# Mutants of a minibinder against a Phytophthora RxLR effector

The target was an RxLR effector protein from Phytophthora.

Target sequence: MPIGKNDFIESKMVVKLFTSRNFKVWSNYATELNKKDPETAMFAALKDVFGEKNVATMIVLGKDSWSSNSVAKKLETAQFKSWYERGQRPDDVLKNMLGVNIREIKMYPREMKIWEDYTRYDLKRKIKY

Starting binder sequence: MKKISVKEALKLVEKIAKSKDDDEKIELAEEIAASEDLEVLKAAIKRLKELRGNSFAYKIALFILFIQLFRVIEKLKKEKKEQ

Modelled complex:
Amino acid sequence: MPIGKNDFIESKMVVKLFTSRNFKVWSNYATELNKKDPETAMFAALKDVFGEKNVATMIVLGKDSWSSNSVAKKLETAQFKSWYERGQRPDDVLKNMLGVNIREIKMYPREMKIWEDYTRYDLKRKIKY
Amino acid sequence: MKKISVKEALKLVEKIAKSKDDDEKIELAEEIAASEDLEVLKAAIKRLKELRGNSFAYKIALFILFIQLFRVIEKLKKEKKEQ
Repeated sequence: MPIGKNDFIESKMVVKLFTSRNFKVWSNYATELNKKDPETAMFAALKDVFGEKNVATMIVLGKDSWSSNSVAKKLETAQFKSWYERGQRPDDVLKNMLGVNIREIKMYPREMKIWEDYTRYDLKRKIKY
Repeated sequence: MKKISVKEALKLVEKIAKSKDDDEKIELAEEIAASEDLEVLKAAIKRLKELRGNSFAYKIALFILFIQLFRVIEKLKKEKKEQ
């Protein structure tokens, strides 16, 4: 399978999915099951169907549209929480989840942004006094 | 509510798998989802998984049916509770 075809995710399809009525109904159902953290189960289901790398890209694309931004940010937090709880360092995520060599990171602006955002998430949780 | 048979739904799934048009894949999945029929949705999901399509649009089609299945199950639970 060509890498470009699996990595070519259309922004309009992501926005359409995240803003669809059926997605909203599903989100409400997930919230009824766990009011405190419905996004963890939602992220797990998305990962199961799309794979972790594709979900990371879908989140970036969803954040770029005002209509899907709120959903995408909540899913991003769930994804970062999943990585953090699994002990993934930012460089582990970049190399092992996103498939990017850090020396080539400027050629991969989406992955660089994910790495930077997760680095901030990880740092905030590891600061001790 | 649109009624289709399991057999009709499986024909639509085969079209999803064969299509080279990403928008068509999604439209066909939405057509199956419109049935709101538990057995139709379960059969379609099973067949999509068996065919193992790998494109992004194919995975969106599968996910559309997954989330519709959850909606139909929730609707049936509410109807049972009201009895």

All structures and effects on binding reported here were computed, not measured in an experiment.

## Helix 4 and the target's hydrophobic face

Ile67Pro, in the binder's helix 4, was predicted to be harmful. Isoleucine had rested against target Asn22, Phe23 and Trp26, whereas proline reached only Trp26, and binder Phe70 lost its own contact with that ring. Proline cannot donate a backbone hydrogen bond, so it may have distorted the helix as well as thinning the packing. The starting design remained the parent, the best design so far and the basis for the next mutant.

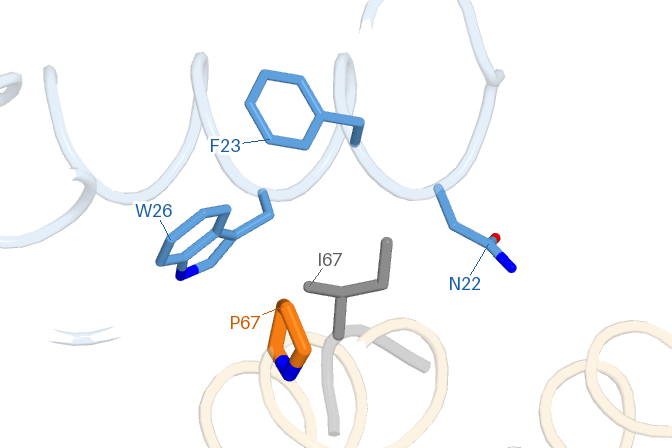
Ile67Pro, with the old side chain in gray, the new one in orange, and target Asn22, Phe23 and Trp26 in blue. Dashes in these pictures mark polar contacts in a single prediction; the text goes by what most predictions agree on, which may be fewer bonds.

Phe56Ile, near the start of helix 4, was also predicted to be harmful. The ring had nestled among target Ile9, Met13, Val14, Phe50 and Met58, while isoleucine met only Ile9 and Asn54. A shorter, branched side chain apparently could not span this patch despite being hydrophobic, and Phe56 stayed.

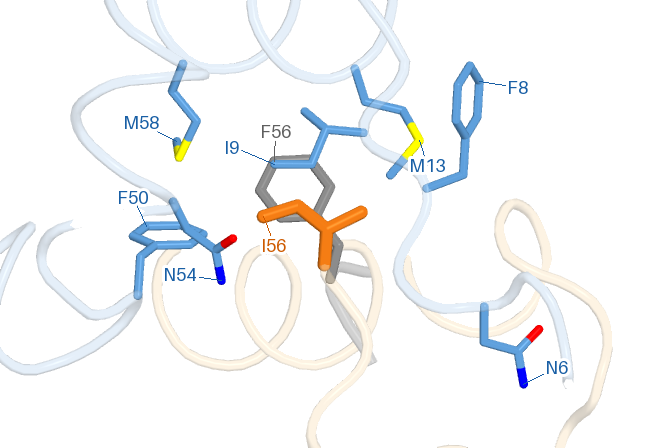
Phe56Ile among target residues including Ile9, Met13, Phe50, Asn54 and Met58.

## Helix 2 and the rim of the interface

In helix 2, Glu30Leu was predicted to be harmless but no improvement, and was not kept. Glutamate had grazed target Lys16, and leucine only brushed target Asn22. Although binder Phe70 gained contact with target Leu33, position 30 itself seemed too peripheral to bury much surface.

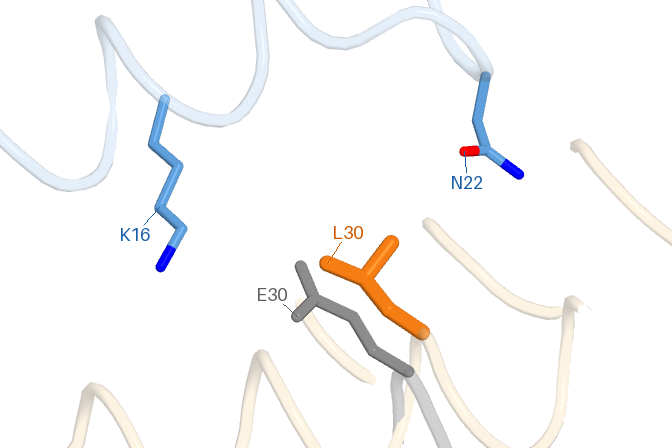
Glu30Leu beside target Lys16 and Asn22.

The prediction for the loop mutation Asn54Asp was neutral. A glancing contact with target Asn6 gave way to an equally faint one with target Asp7. The added negative charge probably sat too loosely against the target to matter, and the parent was unchanged.

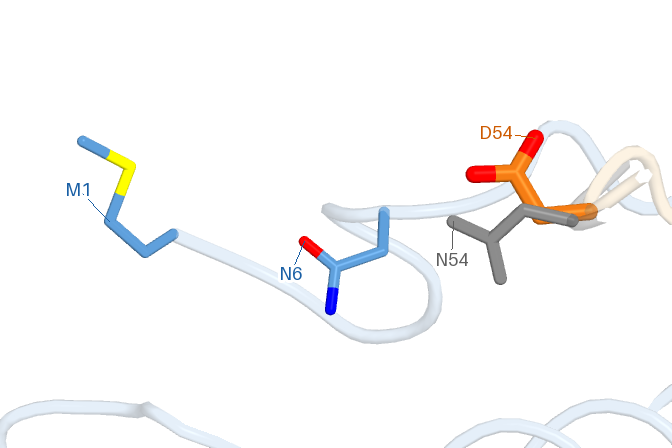
Asn54Asp with target Met1 and Asn6.

Ala57Ile, in helix 4, came out as harmless in the prediction, with no gain. The larger side chain settled onto target Met13, which alanine had hardly reached. Binder Ile26 also met target Lys16, and salt bridges formed from binder Asp23 and Lys59 to target Lys16 and Asp7, respectively. These additions did not translate into a better design, so Ala57 stayed.

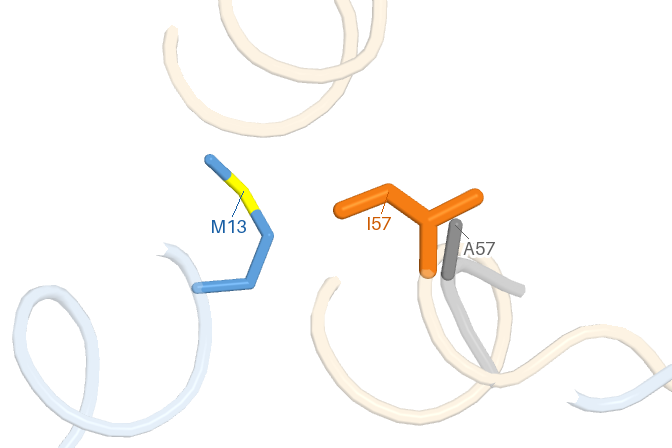
Ala57Ile next to target Met13.

Lys75Glu, toward the far end of helix 4, was predicted to be helpful, and this mutant became the parent. Lysine had made no steady contact with the target. Glutamate just reached target Tyr29, and binder Ile60 gained packing against target Leu17. The charge reversal may have suited the binder's lysine-rich tail, but the contacts alone offered little explanation.

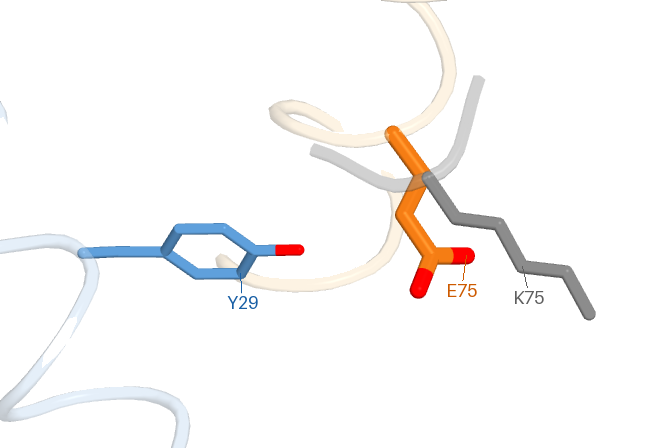
Lys75Glu near target Tyr29.

## The patch around target Phe50

Ile60Thr was predicted to be helpful and was carried forward alongside Glu75. In the parent, this helix 4 isoleucine had lain against target Leu17 and Phe50. Threonine kept Phe50 and exchanged Leu17 for Met13. Its smaller branched side chain may have let the surfaces fit more comfortably, even though binder Asp23 came near the like charge of target Glu10.

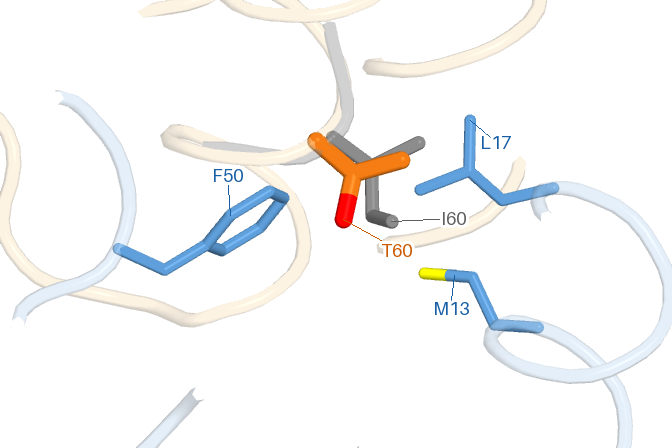
Ile60Thr with target Met13, Leu17 and Phe50.

One helical turn along, Phe63Ile was predicted to be severely harmful and was dropped. Phenylalanine had filled a pocket lined by target Leu17, Phe23, Trp26, Ala45, Leu46, Val49 and Phe50. Isoleucine lost Phe23, Trp26 and Ala45, while binder Thr60 parted from target Phe50 and binder Phe66 from target Trp26. A side chain branching so near the backbone probably had too little reach for this pocket.

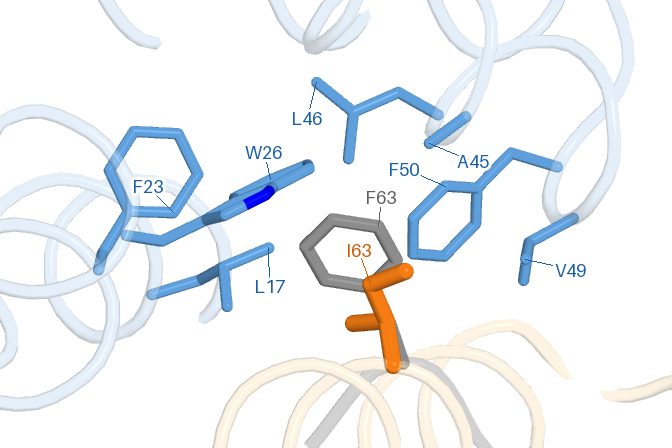
Phe63Ile surrounded by target Leu17, Phe23, Trp26, Ala45, Leu46, Val49 and Phe50.

A strongly harmful effect was also predicted for Lys59Tyr in the same helix. Tyrosine retained lysine's packing against target Phe50 and added Val49. Other contacts appeared too, including a salt bridge from binder Lys78 to target Glu32, but binder Phe66 came away from target Trp26 and Ala45. The rigid ring may have shifted how the helix sat, although the contacts did not clearly explain so large a penalty. Lys59 was retained.

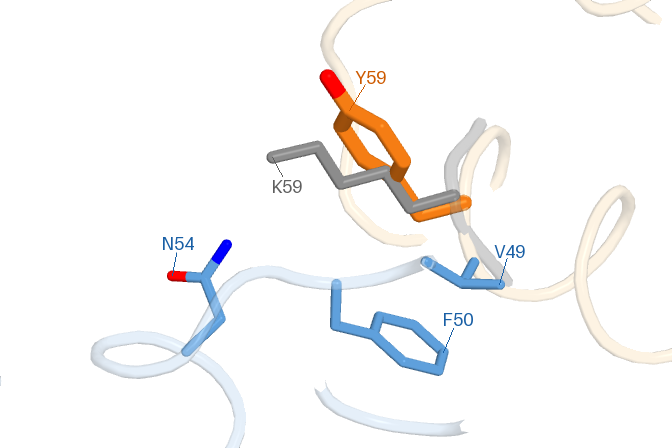
Lys59Tyr beside target Val49, Phe50 and Asn54.

## Helix 4 on either side of the central pocket

Phe70Gln was predicted to be harmless, leaving the design about level with the parent. Like the ring it replaced, glutamine lay against target Trp26 and Tyr29, and it added a hydrogen bond to Trp26. That bond may have offset the smaller nonpolar surface and the loss of binder Phe66's contact with the same tryptophan. With no net gain, Phe70 stayed.

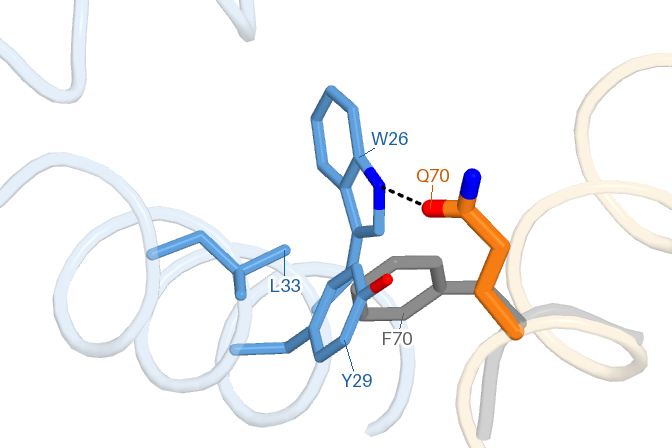
Phe70Gln with target Trp26, Tyr29 and Leu33.

For Glu74Met the predicted effect was helpful, making this mutant the new parent. Glutamate had leaned on target Tyr29, and methionine extended that contact to Leu33. Binder Lys78 also gained packing against target Tyr29 and a salt bridge to target Glu32, though binder Gln68 lost a hydrogen bond to target Asn22. A flexible, nonpolar side chain plausibly suited this hydrophobic spot better than an acid, especially with Glu32 nearby.

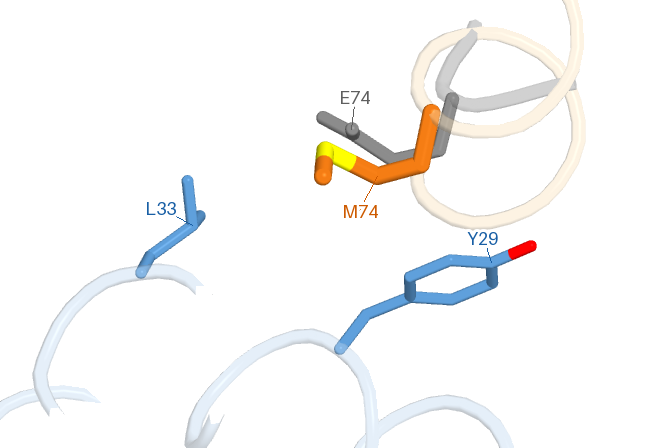
Glu74Met against target Tyr29 and Leu33.

Back at the start of the helix, Phe56Asp was predicted to be very harmful and was discarded. The mutant could not be placed reliably on the target, so its contacts were unknown. The parent's ring had occupied the nonpolar patch around target Ile9, Met13 and Phe50, where a short, charged aspartate would be expected to pack poorly and be costly to strip of water.

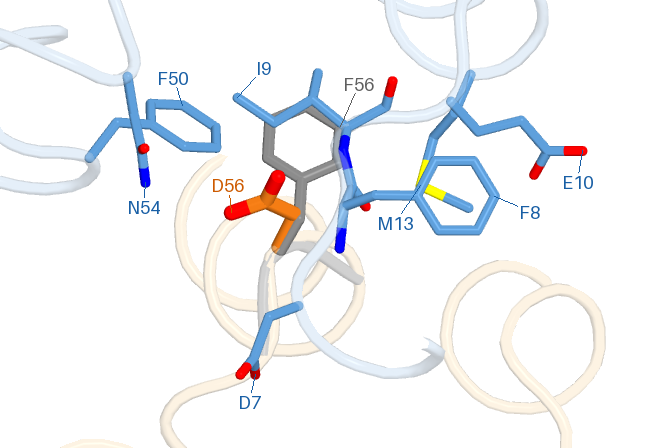
Phe56Asp laid onto the parent's pose, with target residues including Ile9, Glu10, Met13 and Phe50.

Lys78Arg, near the binder's C-terminus, made no appreciable difference to predicted binding. Arginine reproduced both the packing against target Tyr29 and the salt bridge to target Glu32. Either long, positive side chain appeared to serve, and the parent kept lysine.

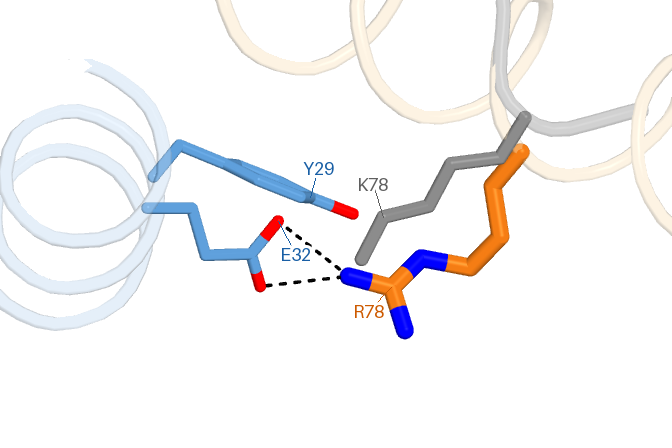
Lys78Arg with target Tyr29 and Glu32.

Phe70Lys was predicted to be highly harmful and was not kept. In this parent, the ring had touched target Trp26, Tyr29 and Leu33, but lysine held only Trp26. Binder Phe63 and Phe66 both lost that tryptophan, and binder Thr60 lost target Phe50, while new contacts arose with target Phe8 and Lys16. Since glutamine had been tolerated here, the likely problem was a positive charge in a largely nonpolar site, more than the missing ring.

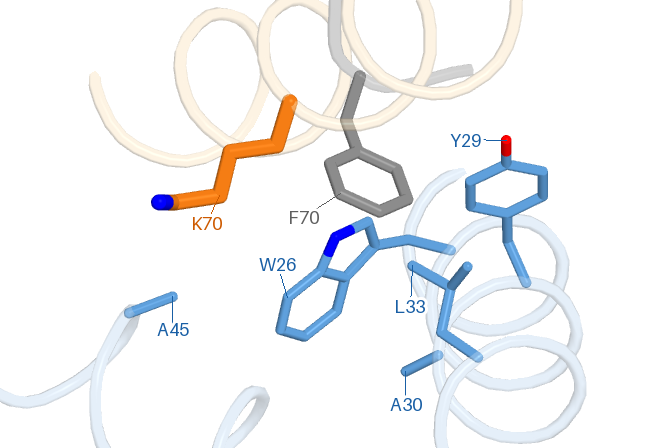
Phe70Lys among target Trp26, Tyr29, Ala30, Leu33 and Ala45.

## The helix 2 edge and the central pocket

Asp23Gln, in helix 2, was predicted to be harmless, without benefit. Aspartate had no lasting contact with the target in this parent, and glutamine merely skimmed target Lys16. The charge at this edge position seemed to matter little, so the parent stood.

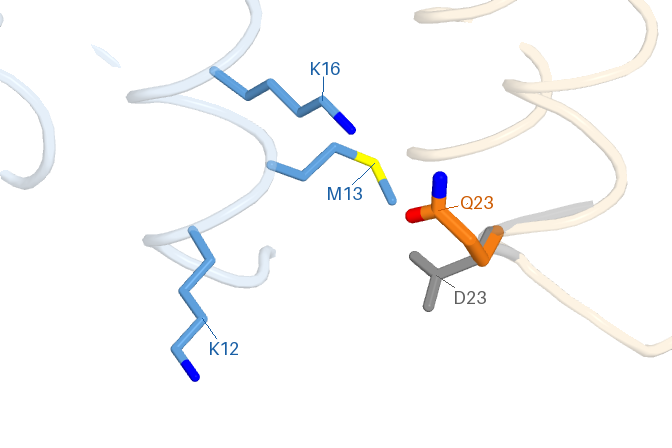
Asp23Gln near target Lys12, Met13 and Lys16.

Phe63Met, in the middle of helix 4, was predicted to be neutral and was not adopted. Methionine kept contact with target Trp26, Leu46, Val49 and Phe50 but gave up Leu17, Phe23 and Ala45, and binder Gln68 regained its hydrogen bond to target Asn22. Unlike isoleucine, this longer, unbranched side chain still reached Trp26, which may explain why it could stand in for the ring.

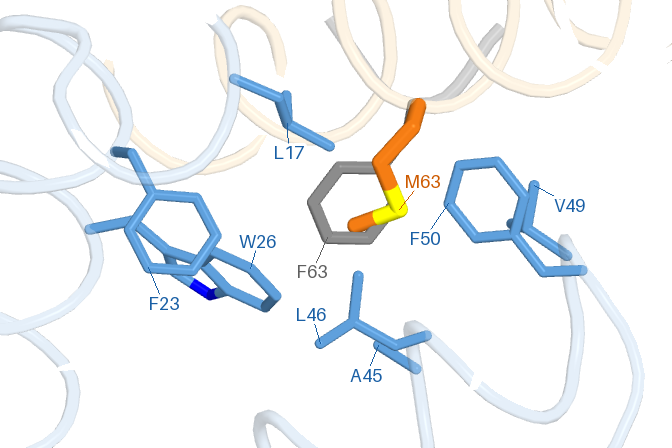
Phe63Met surrounded by target Leu17, Phe23, Trp26, Ala45, Leu46, Val49 and Phe50.

## The whole interface

The best design of the series carried Ile60Thr + Glu74Met + Lys75Glu. It was predicted to bind far better than the starting design, and its interface was modelled with confidence.

Final binder sequence: MKKISVKEALKLVEKIAKSKDDDEKIELAEEIAASEDLEVLKAAIKRLKELRGNSFAYKTALFILFIQLFRVIMELKKEKKEQ

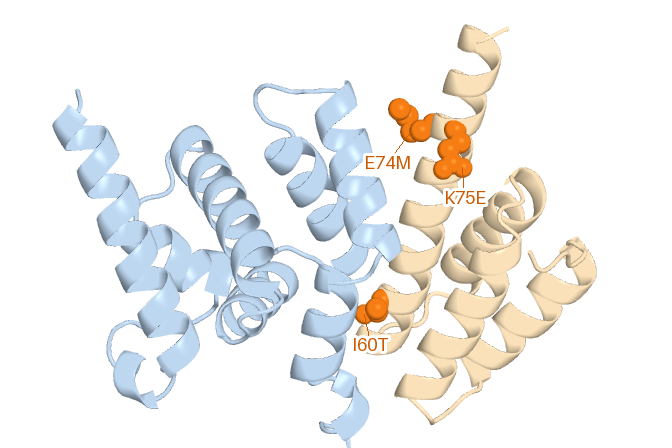
The final complex, with the target in pale blue, the binder in pale orange, and side chains that differ from the start as orange spheres.

The predictions favored a binder that laid an unbroken helix 4 along the target's hydrophobic face, anchored at positions 56, 63, 67 and 70. Position 56 did best with a large hydrophobic ring against target Ile9, Met13 and Phe50. Position 63 called for a nonpolar side chain long enough to reach target Trp26, either phenylalanine or methionine. Isoleucine served at 67, and position 70 accepted phenylalanine or glutamine, both uncharged and able to span target Trp26 and Tyr29.

Around those anchors, the predictions preferred threonine to isoleucine at binder position 60, methionine at 74 against target Tyr29 and Leu33, and glutamate at 75. Lysine and arginine at 78 paired about equally well with target Glu32, and the mutations tried at binder positions 23, 30, 54 and 57 mattered little. The changes to avoid were isoleucine or aspartate at 56, tyrosine at 59, isoleucine at 63, proline at 67 and lysine at 70. New contacts at the rim did not rescue predicted binding when the central packing loosened.